# Reshaping a nanobody against 7,8-dihydroneopterin aldolase

An arginine projects from a helix of 7,8-dihydroneopterin aldolase, a positive charge on a largely helical surface dotted with acidic and hydrophobic side chains. This gammaproteobacterial enzyme was the target, and the binder was a nanobody. All structures and verdicts on binding here came from computation, not from experiment.

Target sequence: MDSILIEGLEVDTIIGVHEHERNNRQPVVIDLELSVDITAAAQSDNLGDTVSYGDIARAVTALVEESRYQLVETLAERIATMVLADFDVEGVRVKVAKPAAVPNARTVAVSIERSA

Starting nanobody: QVQLQESGGGLVQPGGSLRLSCAASGSVDSIMIMGWYRQPPGKQREWVATIGSSGKTYYADSVKGRFAISRDNAKNTVYLQMNDLKPEDTAVYYCNARTEDDTSWGQGTQVTVSS

The predicted pose of the binder on its target:
Amino acid sequence: MDSILIEGLEVDTIIGVHEHERNNRQPVVIDLELSVDITAAAQSDNLGDTVSYGDIARAVTALVEESRYQLVETLAERIATMVLADFDVEGVRVKVAKPAAVPNARTVAVSIERSA
Amino acid sequence: QVQLQESGGGLVQPGGSLRLSCAASGSVDSIMIMGWYRQPPGKQREWVATIGSSGKTYYADSVKGRFAISRDNAKNTVYLQMNDLKPEDTAVYYCNARTEDDTSWGQGTQVTVSS
């Protein structure tokens, strides 16, 4: 299955369980891999024959900016559910990274994969 | 549980305007975001616009600058003001509401743009 990659979406949100996290926004980094068949769009060179990855990125940004989940696992699940419900994709892999969560790690992230 | 009722659809000429309404009832305090989607004839449903509890608005590229989403919290109602309508805006328009755990959809309202 072909895929479209949306990488490095940085979005400020409320995420985490600690008191300072409940009251202060912090950035998360989101990667999406959308499972789609791109054959028709590649043959026609027509916007109508491809999925709108710009709209997907903005819709995901809206969900994340307005959310207040405690766990990155929950946020990742809700992103996947929305993308599959709202857009015509065969599947989605969602990675949500919380870069400063562990001092001696480069980042901490959850990655999930869901299909339609 | 949230229930949604759309209204305001109809037939309009290109360049015209319509305002859609979506009234929410039930567990309305649990709503996180509300949005509008549309399903053109013979096509899959597509996202149009979202409004958050903060009042921030988000739009699909195809409607940005022409459509405006707004809400009236006292009436638990979200609006979609559609200006400069084009034939490609013809679709059934659906309202949705997302809570922390659930998504509710309205029944849809038909918008037809033809000369």

Numbering runs sequentially along each chain, without an antibody scheme. Every replacement was made in the nanobody, and each mutant was built from and compared with the current lead, the best design up to then.

## Arginine 98 to tyrosine

Changing arginine 98 to tyrosine in CDR3 was predicted to impair binding severely. Arg98 had rested against the target's Met82 and formed a salt bridge with its Asp86. A neutral ring cannot make that bridge, but the mutant had no reliable pose in which to examine the damage.

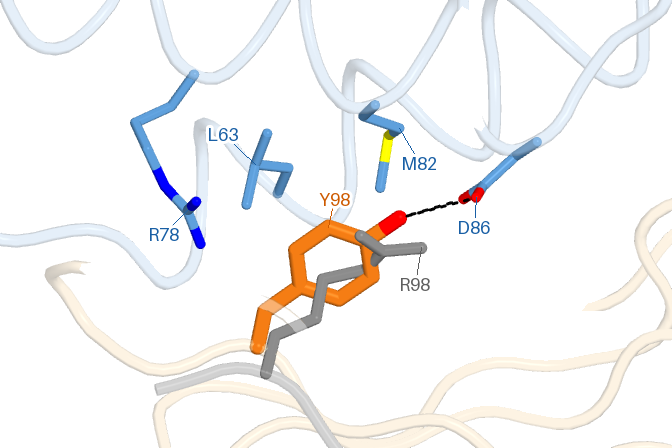
Arginine 98 to tyrosine near the target's Arg78, Met82 and Asp86, with the old side chain gray, the new one orange and target residues blue. Here and below, any dashes link polar atoms that lie close in one sampled model; the description keeps to bonds found in a majority of the models.

## Serine 53 to aspartate

The CDR2 replacement of serine 53 to aspartate was predicted to improve binding and became the current lead. Ser53 had only grazed the target's Glu66, whereas Asp53 and neighboring Ser54 both made backbone hydrogen bonds to it. Since an acid would not attract a glutamate, the benefit probably came from loop shape.

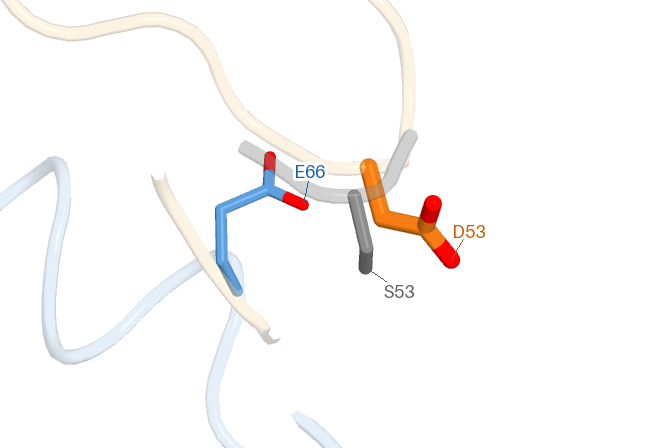
Serine 53 to aspartate beside the target's Glu66.

## Tyrosine 58 to leucine

With tyrosine 58 to leucine, also in CDR2, the nanobody underperformed badly in silico. Tyr58 had lain against the target's Ala62 and hydrogen-bonded to its Glu65. Leucine kept the packing but had no hydroxyl for the bond. Framework contacts loosened too: Trp47 left the target's Ala59, and Asp61 lost its backbone bond to the target's Asp55.

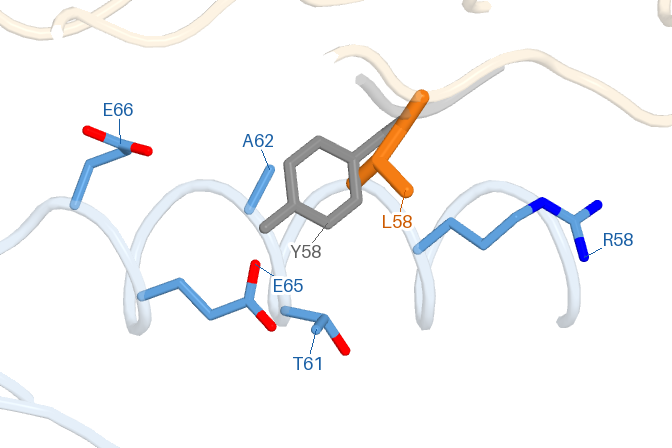
Tyrosine 58 to leucine near the target's Ala62 and Glu65.

## Tyrosine 58 to leucine, arginine 98 to isoleucine, aspartate 101 to methionine

Combining tyrosine 58 to leucine, arginine 98 to isoleucine and aspartate 101 to methionine was predicted to be highly deleterious. No dependable pose emerged. The hydrophobic side chains could not reproduce the hydrogen bond to the target's Glu65 or the salt bridges to its Asp86 and Arg78, and Leu58 had already been costly alone.

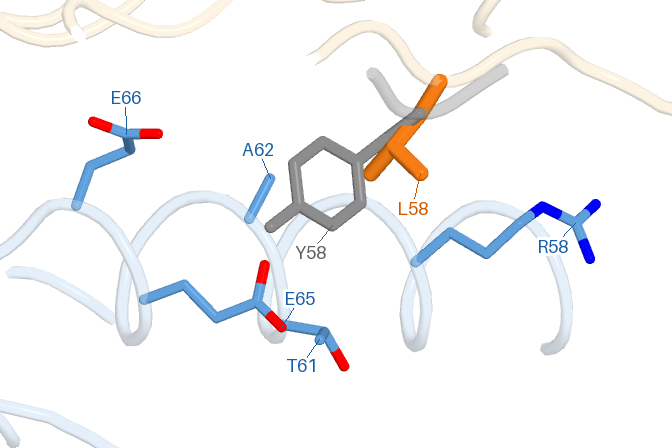
Tyrosine 58 to leucine in the triple mutant, with the target's Ala62 and Glu65.

## Methionine 32 to leucine

In CDR1, methionine 32 to leucine was predicted to be neutral and was not adopted. Met32 had packed against the target's Ser67, while the shorter leucine only brushed the target from Glu66 to Tyr69. That packing apparently contributed little.

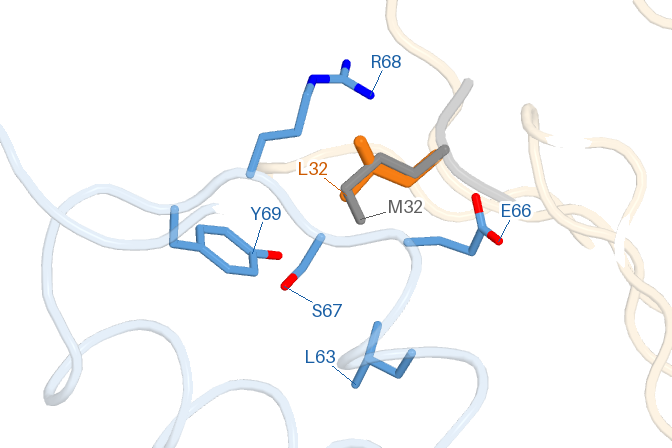
Methionine 32 to leucine facing the target's Glu66, Ser67 and Tyr69.

## Serine 54 to phenylalanine, tyrosine 58 to phenylalanine, tyrosine 59 to isoleucine

A mutant carrying serine 54 to phenylalanine, tyrosine 58 to phenylalanine and tyrosine 59 to isoleucine underperformed heavily in silico. Its pose was uncertain. CDR2 gave up the hydroxyls that had bonded to the target's Glu66 and Glu65, while Tyr59 had reached the target's Arg58 through its backbone. No single replacement could be blamed.

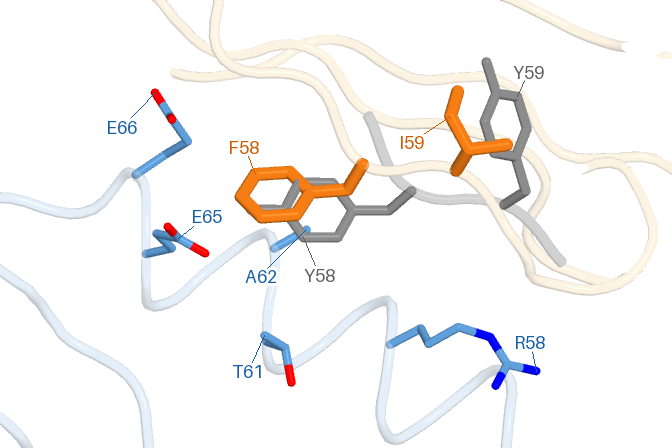
Tyrosine 58 to phenylalanine and tyrosine 59 to isoleucine near the target's Arg58, Ala62 and Glu65.

## Methionine 32 to leucine, lysine 56 to arginine, aspartate 101 to tyrosine

Together, methionine 32 to leucine, lysine 56 to arginine and aspartate 101 to tyrosine were predicted to be beneficial, and all three entered the current lead. In CDR2, Lys56 had formed a salt bridge with the target's Glu65. Arginine's broader charged group reached both Glu65 and Glu66, though it also approached the target's positive Arg25. Leu32 made only light contact, and Tyr101 gave up the salt bridge to the target's Arg78. Arg56 was a plausible source of the gain, but this mutant did not isolate it.

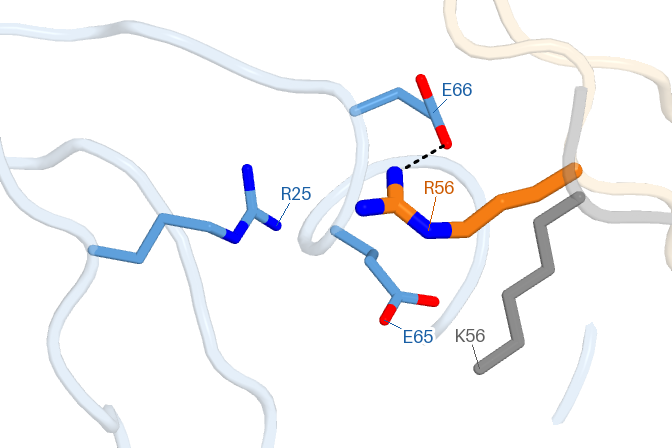
Lysine 56 to arginine with the target's Arg25, Glu65 and Glu66.

## Arginine 98 to leucine

Binding was predicted to suffer greatly from arginine 98 to leucine. Leucine settled against the target's Leu63, abandoning both Met82 and the salt bridge with Asp86. Hydrophobic contact seemed a poor substitute for charge here.

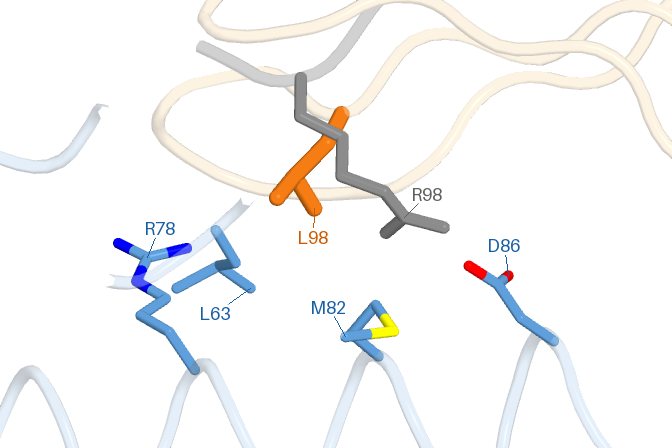
Arginine 98 to leucine among the target's Leu63, Arg78, Met82 and Asp86.

## Tyrosine 101 to glycine

The CDR3 replacement of tyrosine 101 to glycine made no appreciable difference in silico, so Tyr101 stayed. Both residues scarcely met the target's Arg78, suggesting that the ring was dispensable. The nanobody's Glu100 regained packing against the target's Tyr69.

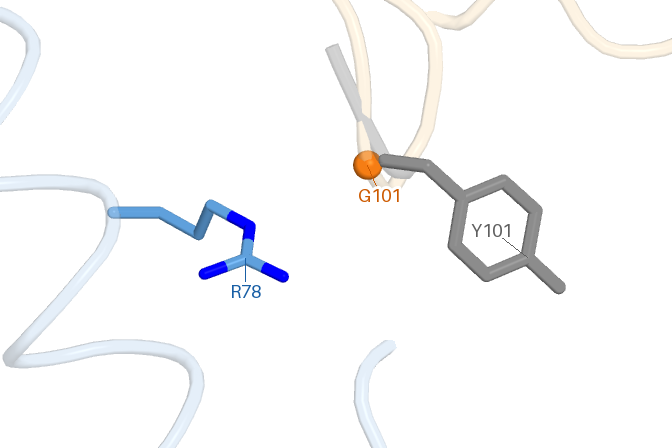
Tyrosine 101 to glycine near the target's Arg78.

## Tyrosine 101 to lysine

Tyrosine 101 to lysine was predicted to be neutral, leaving the current lead unchanged. Lysine also just skimmed the target's Arg78, probably too loosely for the like charges to matter.

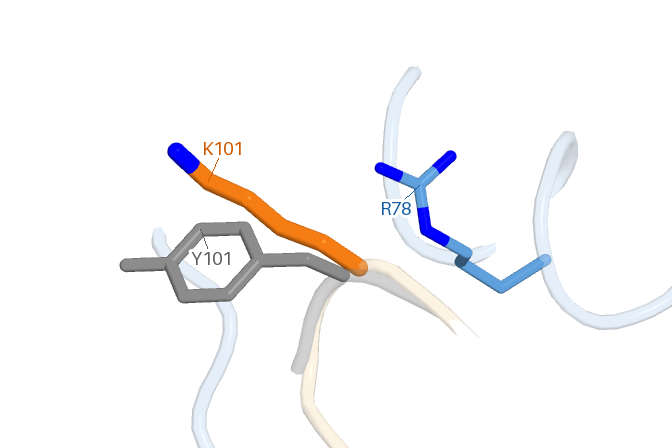
Tyrosine 101 to lysine near the target's Arg78.

## Tyrosine 58 to lysine

Tyrosine 58 to lysine was predicted to impair binding sharply. In the current lead, the tyrosine covered the target's Thr61 and Ala62 and hydrogen-bonded to its Glu65 and Glu66. Lysine could in principle pair with those acids, but it lacks a flat packing surface, and no convincing pose was found.

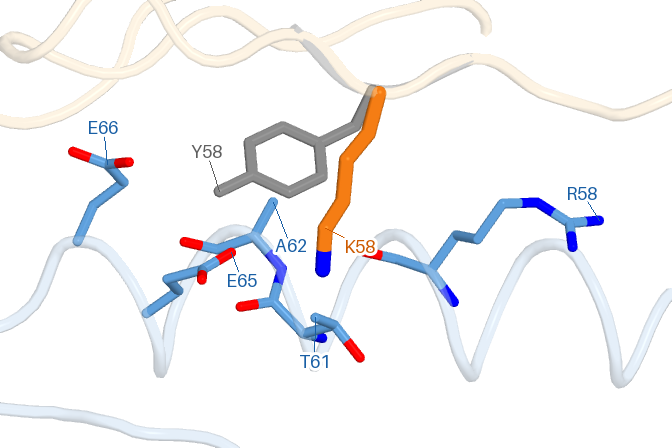
Tyrosine 58 to lysine, overlaid on the earlier design's pose, near the target's Ala62, Glu65 and Glu66.

## Serine 54 to glycine, arginine 56 to valine, tyrosine 59 to isoleucine

Made jointly, serine 54 to glycine, arginine 56 to valine and tyrosine 59 to isoleucine were predicted to be strongly deleterious. The mutant could not be placed with confidence. It lacked the serine hydroxyl and arginine charge that had engaged the target's Glu65 and Glu66, a likely cause, although Ile59 may have contributed.

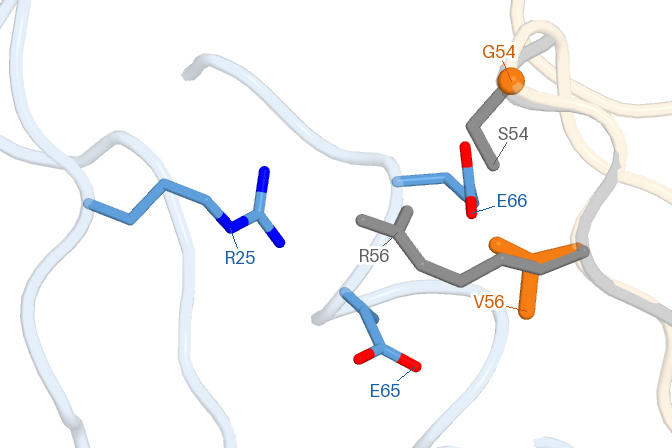
Arginine 56 to valine and serine 54 to glycine, overlaid on the earlier design's pose, with the target's Glu65 and Glu66.

## Tyrosine 58 to threonine

The tyrosine 58 to threonine mutant underperformed by a wide margin in silico. It had no trustworthy pose. Threonine offers a hydroxyl, but is probably too short to cover the target's Ala62 and reach its glutamates.

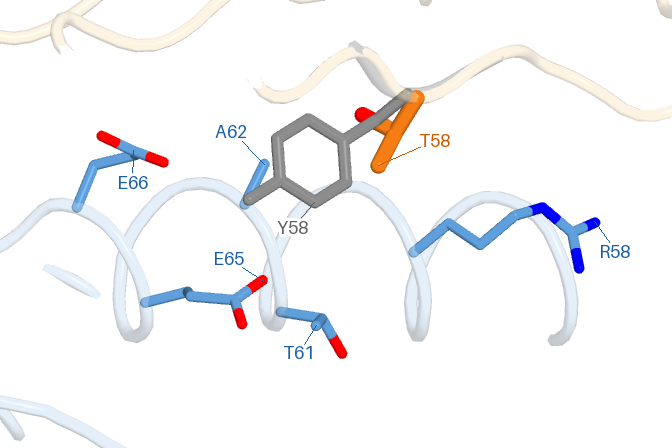
Tyrosine 58 to threonine, overlaid on the earlier design's pose, near the target's Ala62 and Glu65.

## Arginine 98 to aspartate

Reversing a charge with arginine 98 to aspartate was predicted to improve binding, and this mutant became the current lead. Asp98 stayed against the target's Met82 but switched its salt bridge to Arg78, despite lying near the like-charged Asp86. CDR1 also packed more closely, with Leu32 on the target's Leu63 and Glu66 and Ile33 on its Ala62, while Arg56 lost its bridge to Glu66. With opposite target charges nearby, position 98 seemed able to use either partner, which uncharged replacements could not.

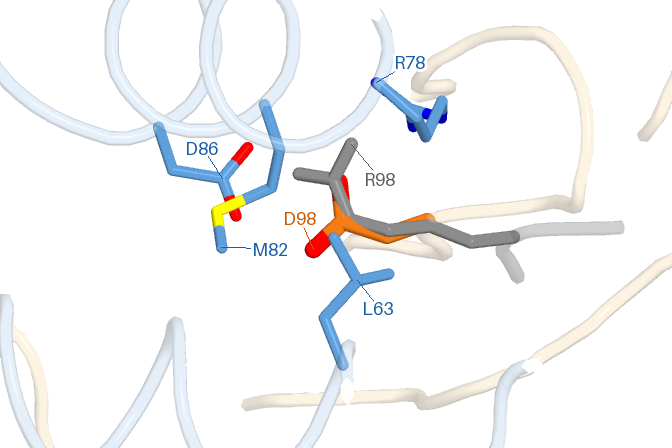
Arginine 98 to aspartate with the target's Arg78, Met82 and Asp86.

## Threonine 57 to alanine

In CDR2, threonine 57 to alanine was predicted to be markedly deleterious. Neither residue touched the target consistently, so contacts did not explain the result. Threonine may have supported the strand between Arg56 and Tyr58.

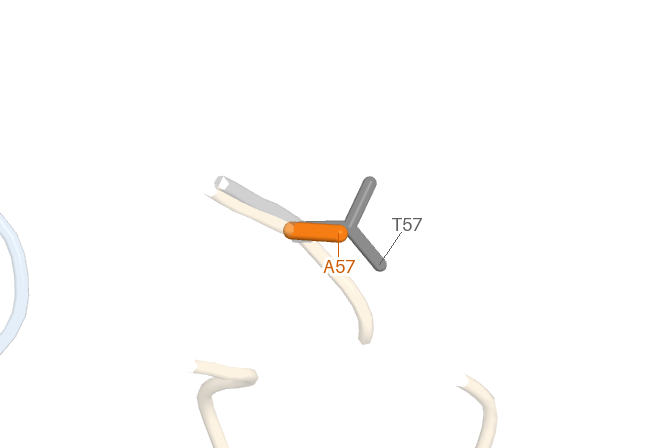
Threonine 57 to alanine, with no target residue close enough to be drawn.

## Aspartate 102 to glutamine

A large predicted loss of binding followed aspartate 102 to glutamine in CDR3. The backbone hydrogen bond to the target's Arg78 survived, but a negative charge near that arginine was gone. CDR1 also lost its recently gained packing, which renewed CDR2 bonds to the target's Glu66 apparently did not offset.

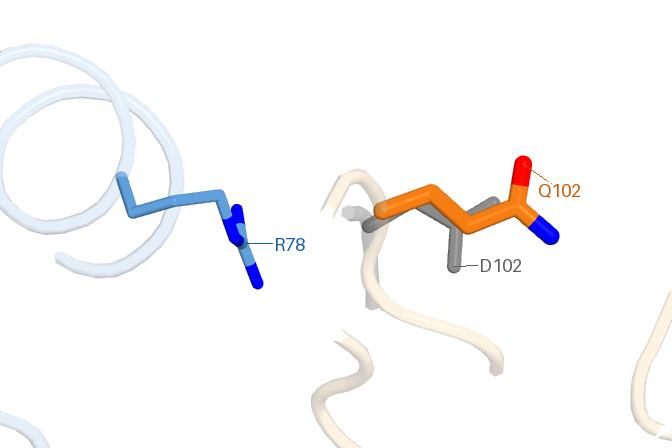
Aspartate 102 to glutamine beside the target's Arg78.

## Arginine 56 to lysine

Reverting arginine 56 to lysine underperformed in silico. Lysine kept the salt bridge with the target's Glu65 but no longer packed against it, and a new bridge from Glu100 to the target's Arg68 did not compensate. This supported a role for Arg56 in the earlier three-replacement gain.

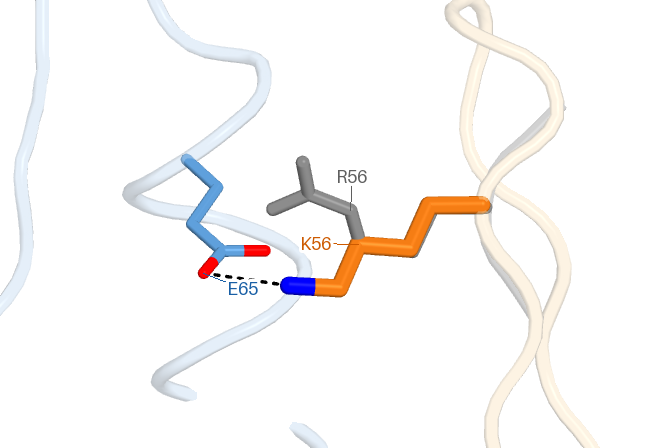
Arginine 56 to lysine beside the target's Glu65.

## Asparagine 96 to leucine, glutamate 100 to tyrosine, threonine 103 to serine

The CDR3 combination of asparagine 96 to leucine, glutamate 100 to tyrosine and threonine 103 to serine was predicted to impair binding greatly. Leu96 packed against the target's Asp86 where asparagine had hydrogen-bonded. Tyr100 added packing on the target's Tyr69, and Ser103 traded packing on its Ala85 for a bond to Asp86. Framework residues Tyr37 and Gln44 lost their bonds to the target's Asp86 and Asp88. Disturbing this polar network was a possible cause, though the replacements were not separated.

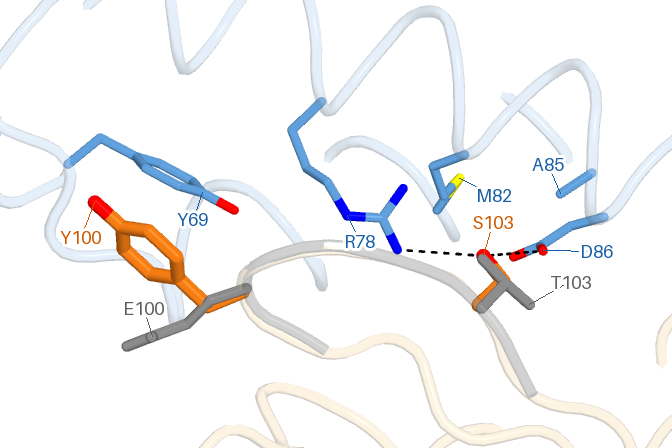
Threonine 103 to serine and glutamate 100 to tyrosine with the target's Tyr69, Arg78, Ala85 and Asp86.

## Asparagine 96 to histidine

Asparagine 96 to histidine fell far behind the current lead in silico. Histidine kept the hydrogen bond to the target's Asp86 and added packing, but CDR1 lost contacts with the target's Ala62, Leu63 and Glu66. The larger ring may have shifted how the nanobody sat.

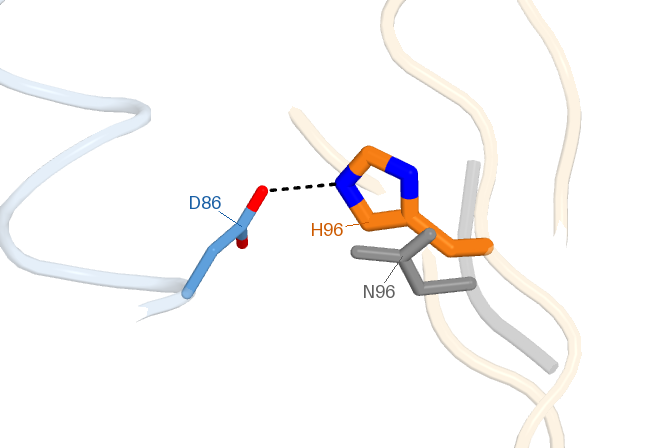
Asparagine 96 to histidine beside the target's Asp86.

## The final design and what the target wants

The best design came from the arginine 98 to aspartate mutant and carried Leu32, Asp53, Arg56, Asp98 and Tyr101. It far outperformed the starting nanobody in silico, with a confidently modelled interface.

Final nanobody: QVQLQESGGGLVQPGGSLRLSCAASGSVDSILIMGWYRQPPGKQREWVATIGDSGRTYYADSVKGRFAISRDNAKNTVYLQMNDLKPEDTAVYYCNADTEYDTSWGQGTQVTVSS

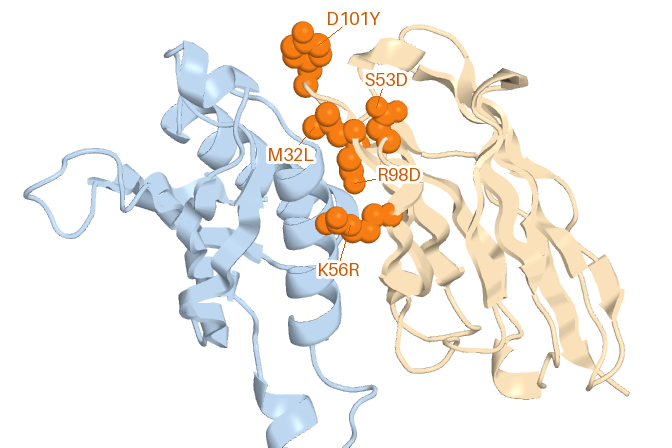
The final complex, with the target pale blue, the nanobody pale orange and side chains that differ from the start as orange spheres.

Along the target's Ala62, Glu65 and Glu66, the predictions favored a CDR2 that combined packing with hydrogen bond donors: tyrosine at 58, arginine over lysine at 56, and a retained Ser54. Asp53 and Thr57 were also preferred, perhaps for loop shape. Beside them, the nanobody's Leu32 and Ile33 covered the target's Leu63, and its framework Trp47 lay against the target's Phe87.

Around the target's Arg78 and Asp86, the predictions favored compact polar side chains in CDR3: aspartate at 98 and 102, and asparagine at 96, which bonded to Asp86 alongside framework Tyr37. Position 101 tolerated very different residues. The changes to avoid were hydrophobic side chains at 98, bulk at 96, loss of the acid at 102, and any loss of Tyr58 or of the polar groups facing the target's two glutamates.